# An antibody Fv against a helix and loop of a UPF0102 protein

An aspartate in the loop just past a helix was the landmark of this site, an acidic side chain in a stretch otherwise dotted with arginines and alanines. The target was UPF0102 protein HMPREF0043_01988 from Actinomycetaceae, and the binder was an antibody Fv. All structures and binding outcomes here were predicted computationally, and none was measured in an assay.

Target sequence: MSFTVPALSVDAGARELGEWGEEVAARLLTAHGYAVLARNWRCRHGELDIVASAPAASTVVGVEVKTRRKGGRVGAIEAVSPEKAARLRRLLAAWADEHDARCDRLRVDLLAITVDDAGECLVEHVEGLS

Starting design: VH: QVQLTESGPGLVAPSQSLSITCTVSGFSLSKRSLHWVRQPPGKGLEWLVVIWKDGGSTYNSALKSRLSISKDNSKSQVFLKMNSLQTDDTAMYYCARNRLMQYWGQGTTLTVSS VL: DIELTQSPATLSVTPGDSVSLSCRASQSVYLLIHWYQQKSHESPRLLIKYESELESGIPSRFSGSGSGTDFTLSINSVETEDFGMYFCQQSYDLPYTFGGGTKLEIK

Structure prediction before any mutation:
């Protein structure tokens, strides 16, 4: 499975890095057969980074995207707390209610991206946060 | 003002089939899903089926072989057809809007009796 | 199918009492539980959505809480207009299912 990673400036700040990571996430999901339904969706409960439909299933997925540079003092991507997962699920339900979306089940995922100075990235997809 | 109104034949003999209609106003069926729920006399609520805004449908598996749902967006109507009716299909039949079922019609009574 | 079990089946109270109604799910439904009120000869009316959120126009004496499998609807100081049936409903998975109901009646 292949997809094109977008260019990232070595001088990119936090905002540009986050936007880049979200684009990488969207392309990765599409390459794996997901259909992206929304990006950066906001409501009174907060913000969802990506809403997508999973392949071969009637499951709508809210995806939290976390992006970090390699080589800092930070190691592993911080796990999503049960409280954060519940909030993300409420946000996904709000999206589904507003769009009256077809789905048998709602799921919340984490997509963690680590990028090095050469532009190489490691992506970890955690399906189904509790 | 969102409004849903159910209508149907009222009384039907066993083994027959029927069609119950939900007529809606104040919104478009091309943008909202519609659910059917029934309630036997003195009993609880049973979810039957949803027709999604795209025209797809999902049925309660216990009743799937006897139900079909369709809609006409231009007439603002949703149709529930039930086959092979039995006396235990006697109930109040409601339509309700959205995944959350925030808006309900007044219901229409179906009595299945010889 | 996800089974919802409501208890008690009937709750007899005097206006002004505070009460709690229970709903237990056969598996976790997370916060995807909703509560409806149904008065005699009326359609169900959504009271609480997503475990604890009051629907617009619902008095603040109603509240909800839960733990993914065990859910409670609370009414602080019951008023005469509150008597009727109460149902929980899960929207986690199709088919959507309802509890058997709790009848709130005057003592």
């Amino acid at each position: 499975m292949s997809f094109t990673v977008p260019a990232l400036s070595v001088d990119a700040g936090a905002r540009e890095l986050g936007e880049w990571g979200e684009e990488v996430a969207a392309r990765l999901l599409t390459a794996h057969g997901y259909a992206v339904l929304a990006r950066n969706w906001r409501c009174r409960h907060g913000e969802l980074d990506i809403v997508a439909s999973a392949p071969a299933a009637s499951t709508v997925v809210g995806v939290e995207v976390k992006t970090r540079r390699k080589g800092g003092r930070v190691g592993a991507i911080e796990a999503v707390s049960p409280e954060k997962a519940a909030r993300l699920r409420r946000l996904l339900a709000a999206w589904a209610d507003e769009h009256d979306a077809r789905c048998d089940r709602l799921r919340v995922d984490l997509l963690a991206i680590t990028v090095d100075d050469a532009g190489e990235c490691l992506v970890e997809h955690v399906e189904g946060l509790s | 003002q969102v409004q849903l109104t159910e209508s149907g034949p009222g009384l039907v003999a066993p083994s027959q089939s029927l069609s119950i209609t939900c007529t809606v106003s104040g919104f478009s069926l091309s943008k909202r899903s519609l659910h059917w729920v029934r309630q036997p006399p003195g009993k609880g609520l049973e979810w039957l089926v949803v027709i999604w805004k795209d025209g797809g449908s999902t049925y309660n598996s216990a009743l799937k072989s006897r139900l079909s749902i369709s809609k006409d967006n231009s007439k603002s109507q949703v149709f529930l057809k039930m086959n092979s009716l039995q006396t235990d299909d006697t109930a109040m039949y409601y339509c309700a809007r959205n995944r959350l079922m925030q808006y309900w019609g007044q219901g229409t009574t179906l009595t299945v009796s010889s | 199918d996800i089974e919802l079990t409501q208890s008690p089946a009937t709750l007899s109270v005097t206006p002004g009492d505070s009460v709690s109604l229970s709903c237990r799910a056969s598996q976790s439904v997370y916060l995807l539980i909703h509560w409806y009120q149904q008065k005699s000869h009326e359609s169900p009316r959504l009271l609480i959505k997503y475990e604890s959120e009051l629907e617009s126009g619902i008095p603040s004496r109603f509240s909800g809480s839960g733990s993914g499998t065990d859910f409670t609807l609370s009414i602080n100081s019951v008023e005469t207009e509150d008597f009727g049936m109460y149902f929980c409903q899960q929207s986690y998975d199709l088919p959507y299912t309802f509890g058997g109901g709790t009848k709130l009646e005057i003592k």

Numbering runs sequentially along each chain. Binder residues carry VH or VL, and residues without a prefix belong to the target.

In the starting model, VH surrounded that aspartate, D100, and its neighbours in the loop. VL lay across helix residues R89, R90, A93 and D97 and reached D104 and R105, where the loop became a strand. A script chose each swap and applied it to the best design so far.

## Step 1: VH S33→N

VH S33→N, in CDR-H1, was evaluated for its effect on binding, and the predicted call was neutral. The serine had hydrogen-bonded to D100 through both its backbone and its side chain. Asparagine preserved that arrangement, leaned against D100 and also bonded to its backbone.

Nearby, VH R32 gained contact with D100 and VH L100 with D97, while VH W52 lost A101 and VH N98 lost D100. The larger side chain seemed to redistribute contacts for little net gain, and serine stayed.

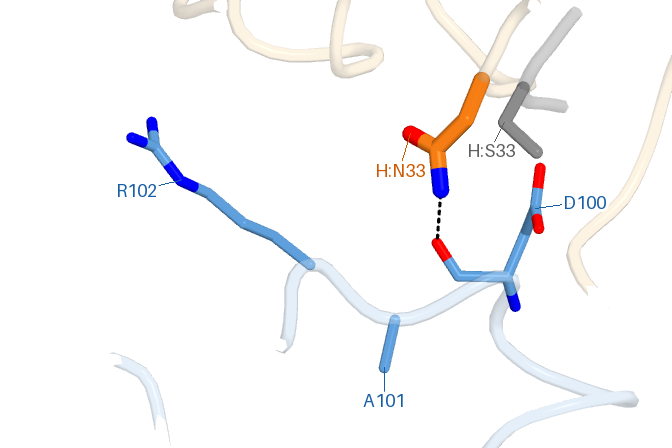
VH S33→N beside D100, A101 and R102, with the old side chain in gray, the new one in orange and the target's residues in blue. Here and below, any dashes link polar atoms that lie close in one sampled model; the discussion ignores those that don't recur across predictions.

## Step 2: VL E53→P and VL D93→E

Entered together, VL E53→P and VL D93→E had an unfavorable predicted effect on binding. VL E53 in CDR-L2 had formed a salt bridge with R90, and VL D93 in CDR-L3 another with R105. Both were lost: proline only grazed R90, and the longer glutamate, despite keeping its charge, merely brushed D104.

VL L31 picked up A86, and VH N98 slipped from D100. The broken charge pairs may have mattered, but the cost could not be assigned to either swap, and neither was kept.

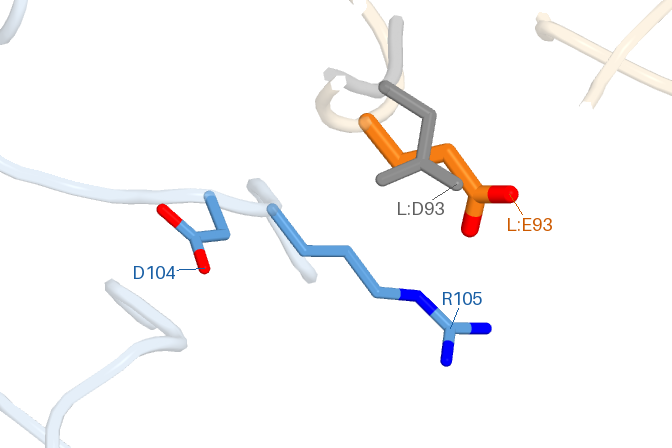
VL D93→E, shown with D104 and R105.

## Step 3: VH K53→L and VL L32→Y

With VH K53→L and VL L32→Y both present, the binder's hold was predicted to tighten. In CDR-H2, the lysine had donated a hydrogen bond to the backbone of H99, whereas leucine rested against D100. In CDR-L1, VL L32 had scarcely reached A93, but tyrosine lay against R89 in the helix and L106 in the strand.

A broad ring suits such a spot, since it can cover both an arginine's aliphatic stem and a leucine. VL Y50 and VL S52 also gained hydrogen bonds to R90, while VH N98 lost contact with D100. The credit belonged to the pair, and both swaps entered the best design so far.

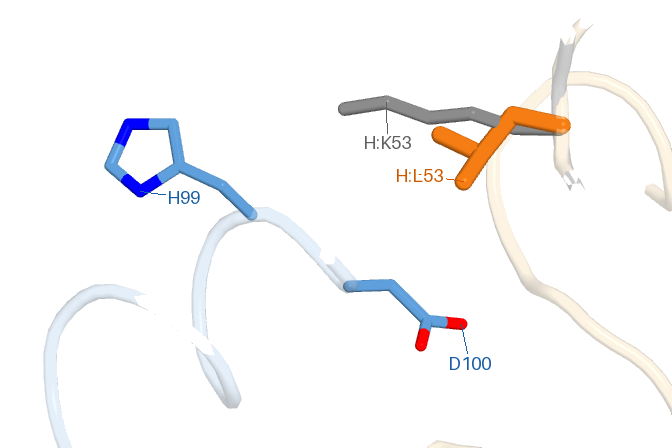
VH K53→L, shown with H99 and D100.

## Step 4: VH R99→L

For predicted binding, VH R99→L in CDR-H3 was harmful. The arginine had lain against A96 and bonded to D100 through its backbone. Leucine did both and also reached C103, so the contacts did not explain the decline. One possibility was that a positive charge suited the neighbourhood of D97 and D100, although the starting salt bridge to D97 was not evident in the design being edited. Arginine was retained.

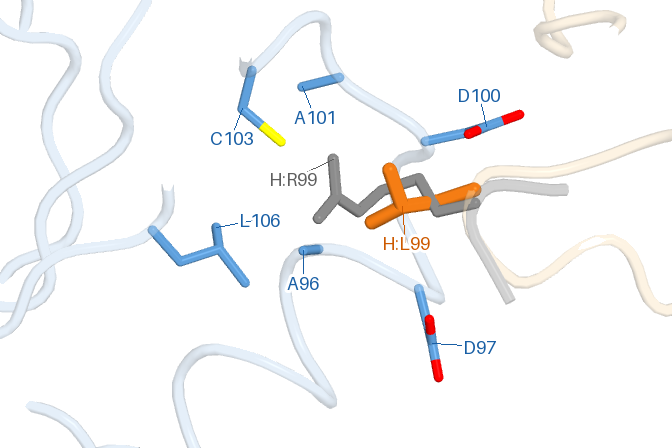
VH R99→L among A96, D97, D100, A101, C103 and L106.

## Step 5: VH R32→W

The predicted call on VH R32→W was neutral. By this point the CDR-H1 arginine only skimmed D97, E98 and D100. Tryptophan settled against D100, but trading a charge near this acidic patch for a large ring brought no clear benefit. The swap was not carried forward.

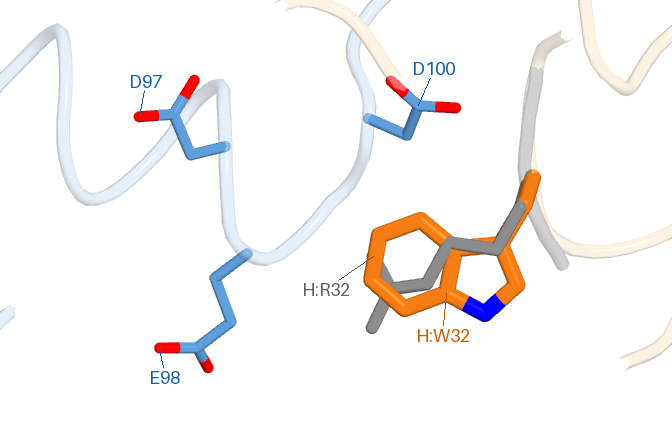
VH R32→W, shown with D97, E98 and D100.

## Step 6: VH W52→V and VH R99→Y

The combination of VH W52→V and VH R99→Y had a strongly unfavorable predicted effect. VH W52 in CDR-H2 had covered A101 and R102, while VH R99 had met A96 and D100. The variant could not be placed reliably on the target, so its contacts were unknown.

Valine offers far less surface than tryptophan, and tyrosine replaces a flexible cation with a rigid ring. Either change, or both, could have disrupted the fit around the loop. Both were discarded.

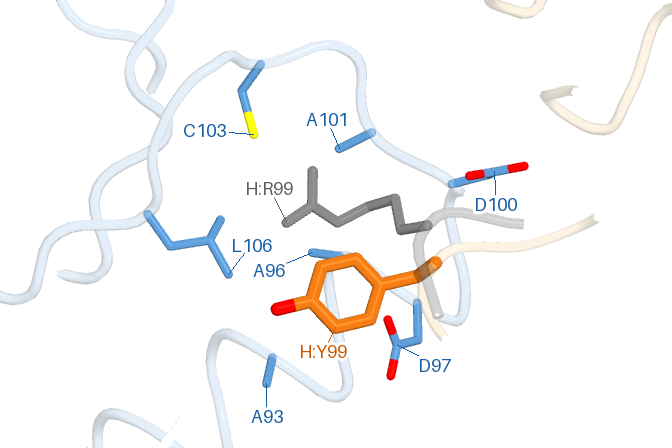
VH R99→Y, with the variant laid onto the earlier design's pose near A96, D97, D100, C103 and L106.

## Step 7: VH R32→Y

With VH R32→Y in place, the binder's modelled grip stayed about the same. Tyrosine made only a glancing contact with D100, where arginine had loosely approached D97, E98 and D100. Together with the tryptophan result, this suggested that the position depended little on side-chain identity in this design. Arginine remained.

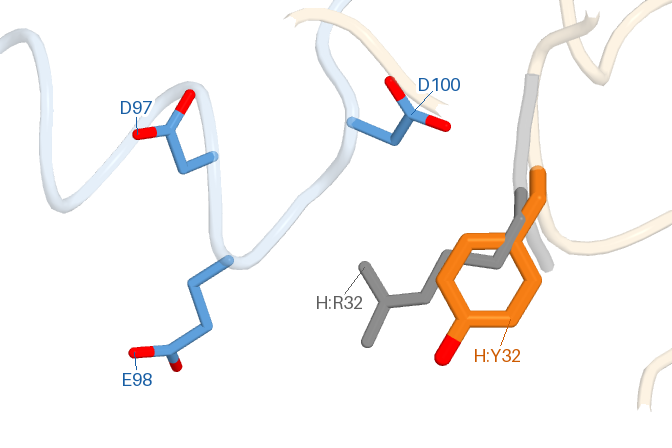
VH R32→Y, shown with D97, E98 and D100.

## Step 8: VL Y50→F

VL Y50→F was detrimental to predicted binding. The CDR-L2 tyrosine had lain over A93 and D97, hydrogen-bonding to D97 and, through its backbone, to R90. Phenylalanine kept only the contact with A93.

New hydrogen bonds appeared from VH N98 to D97, from VH R99 to the C103 backbone and from VL Y32 to the R89 backbone, but they did not compensate. Because the swap removed only a hydroxyl, that group's bond to D97 probably helped seat the ring on the helix. Tyrosine was kept.

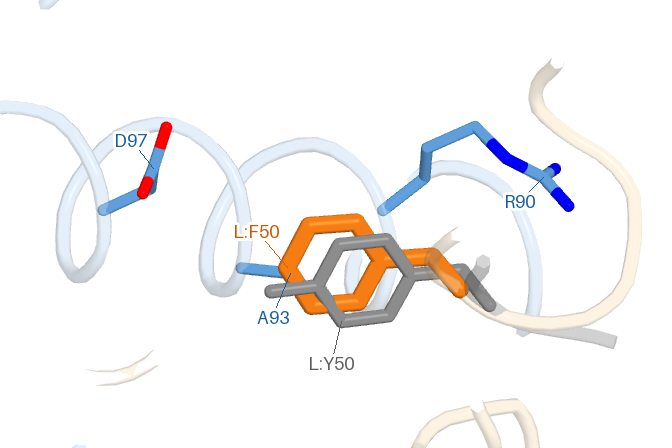
VL Y50→F, shown with R90, A93 and D97.

## Step 9: VL Y32→Q

When VL Y32→Q was evaluated, the predicted call was unfavorable. The tyrosine had spanned R89 and L106, whereas glutamine left R89 and hardly reached L106. A salt bridge between VH D54 and R102 also disappeared. A slim, polar side chain apparently could not replace the ring's broad surface, and the swap was dropped.

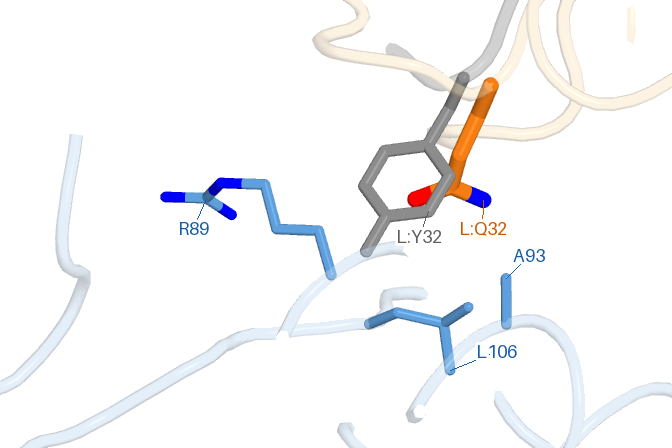
VL Y32→Q, shown with R89, A93 and L106.

## Step 10: VH N98→S

The computed effect of VH N98→S was favorable for binding. The CDR-H3 asparagine had been only marginally in contact with D100, and the shorter serine formed a hydrogen bond to it. A small hydroxyl probably fitted more easily beside an aspartate already engaged by VH S33.

VH R32 gained a bond to the D97 backbone, the VH S57 backbone bonded to R102, and VH R99 moved against D97. The salt bridge from VH D54 to R102 was lost here too, suggesting that it was dispensable. This became the best design so far.

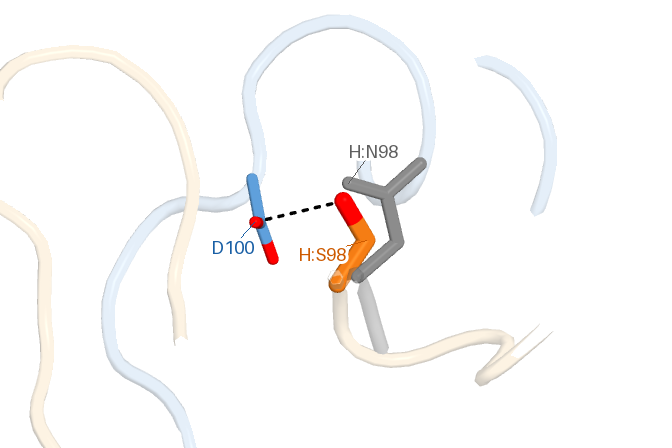
VH N98→S beside D100.

## Step 11: VL Y32→L and VL D93→G

Given both VL Y32→L and VL D93→G, the binder's hold was expected to loosen sharply. Leucine, the starting residue at VL 32, still met L106 but no longer covered R89. Glycine gave up the salt bridge to R105 and made only faint contact with D104 and R105. VH R99 also lost D97, and VL L31 lost A86.

Less side-chain surface in both loops, and perhaps a more flexible CDR-L3, could have accounted for the drop. The shares of the two swaps were unresolved, and neither was carried forward.

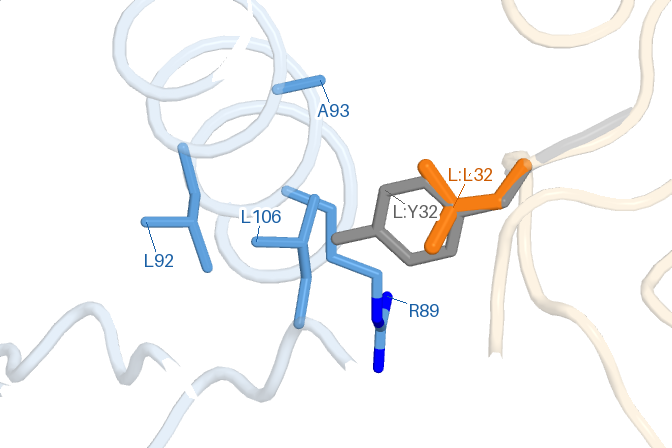
VL Y32→L, shown with R89, L92, A93 and L106.

## Step 12: VL D93→Q

For predicted binding, VL D93→Q was beneficial. The aspartate's salt bridge to R105 gave way to a glutamine lying against that arginine. Next door, VL Y92 gained a backbone-to-backbone hydrogen bond with L106, while the VH S57 bond to R102 was lost.

The neutral amide may have let CDR-L3 sit better along the strand, with no like charge facing D104. That reading fitted the earlier variants, since glutamate kept the charge and glycine had no side chain to lay against R105, though each had come with a second swap. Glutamine joined the best design so far.

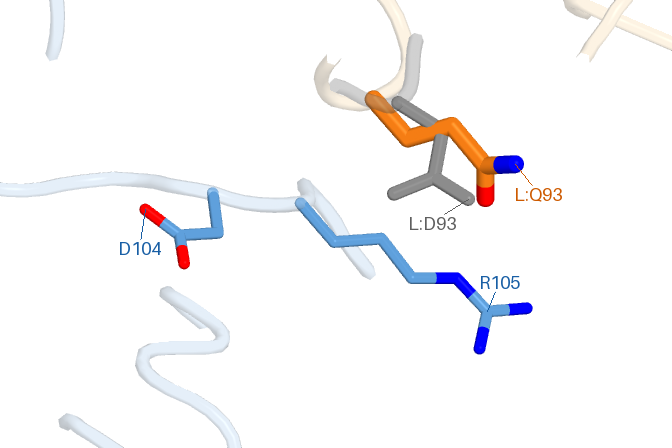
VL D93→Q, shown with D104 and R105.

## Step 13: VL Y30→F

VL Y30→F, in CDR-L1, drew a neutral call for predicted binding. Both rings rested against R89, and phenylalanine also reached S130. Unlike that of VL Y50, this hydroxyl had made no hydrogen bond to the target, which probably explained why removing it mattered so little. The design kept its tyrosine.

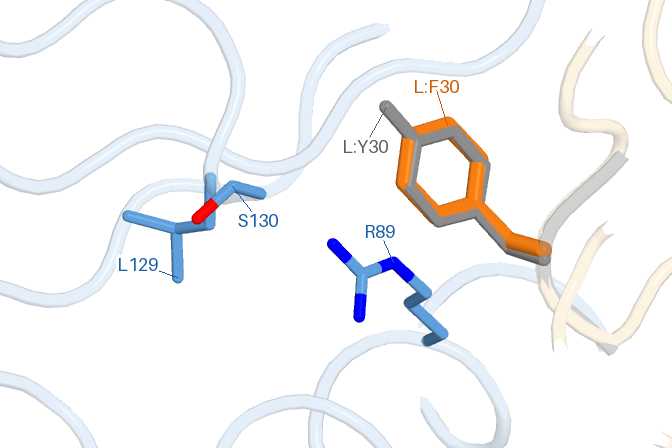
VL Y30→F, shown with R89, L129 and S130.

## Step 14: VL L31→I

The predicted effect of VL L31→I was neutral. The CDR-L1 leucine had touched A86, R89 and R90, and isoleucine kept the arginines but lost A86. Covering the arginine stems with an aliphatic side chain appeared to be enough here. Leucine stayed.

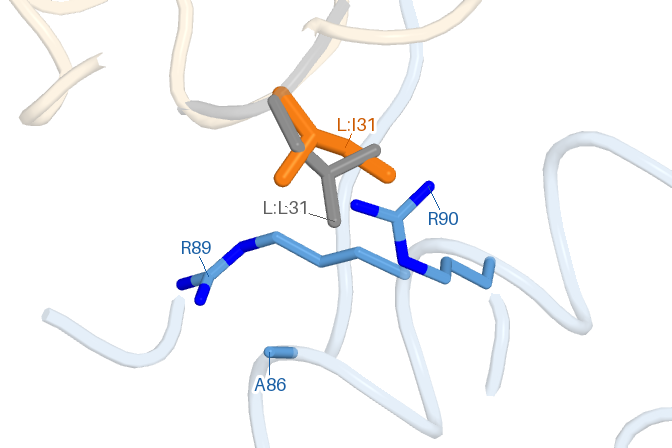
VL L31→I, shown with A86, R89 and R90.

## Step 15: VL Y32→S

With VL Y32→S present, the binder's hold was predicted to weaken. The tyrosine by now contacted R89, A93 and L106 and hydrogen-bonded to the R89 backbone. Serine made no lasting contact with the target.

VL Y50 traded its backbone bond to R90 for simple contact, VL L31 lost A86, and VH T58 lost a hydrogen bond to R102. As with glutamine, a polar group without the ring seemed unable to bridge helix and strand. The swap was not kept.

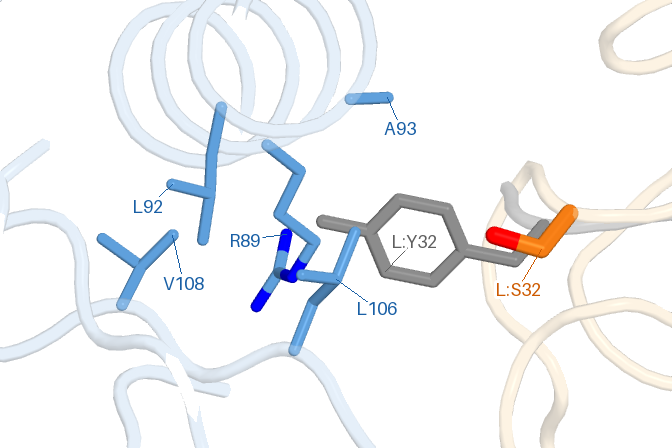
VL Y32→S among R89, L92, A93, L106 and V108.

## The final design and what the target favored

The best design overall came from step 12 and carried VH K53→L, VH N98→S, VL L32→Y and VL D93→Q. It was predicted to bind far better than the start, with a confidently modelled interface.

Final design: VH: QVQLTESGPGLVAPSQSLSITCTVSGFSLSKRSLHWVRQPPGKGLEWLVVIWLDGGSTYNSALKSRLSISKDNSKSQVFLKMNSLQTDDTAMYYCARSRLMQYWGQGTTLTVSS VL: DIELTQSPATLSVTPGDSVSLSCRASQSVYLYIHWYQQKSHESPRLLIKYESELESGIPSRFSGSGSGTDFTLSINSVETEDFGMYFCQQSYQLPYTFGGGTKLEIK

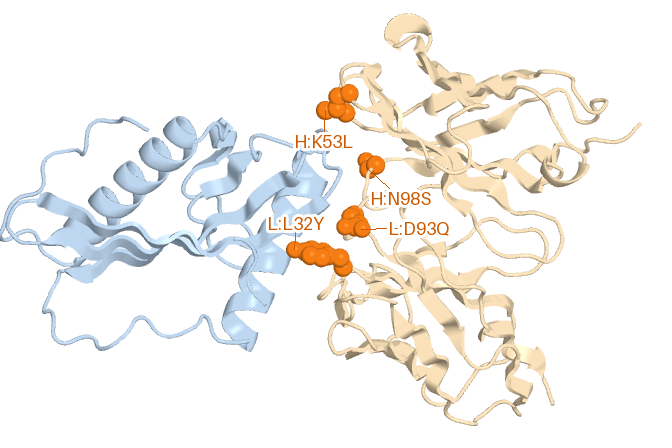
The whole final complex, with the target in pale blue, the binder in pale orange and the side chains that differ from the start as orange spheres.

Around D100, the predictions favored small hydrogen-bond donors: serine at VH 98, and serine or asparagine at VH 33. They preferred arginine at VH 99, which lay against A96 and paired with D97 in the final model. VH W52 covered A101, R102 and C103, and VH L53 rested on D100, although neither was tested alone.

Along the helix, the predictions favored tyrosine at VL 32 to span R89, A93 and L106, and tyrosine at VL 50 to cover A93 and bond to D97. VL E53 formed salt bridges with R44 and R90, but its own contribution was never isolated. At the strand, neutral glutamine at VL 93 was preferred to the aspartate that had paired with R105, and it was flanked by backbone bonds from VL Y92 to L106 and from VL L94 to D104.

VH 32, VL 30 and VL 31 tolerated the swaps tried without a clear gain. The changes to avoid, by these predictions, were a smaller side chain at VL 32, removal of the VL Y50 hydroxyl and leucine at VH 99, along with the paired swaps of steps 2, 6 and 11.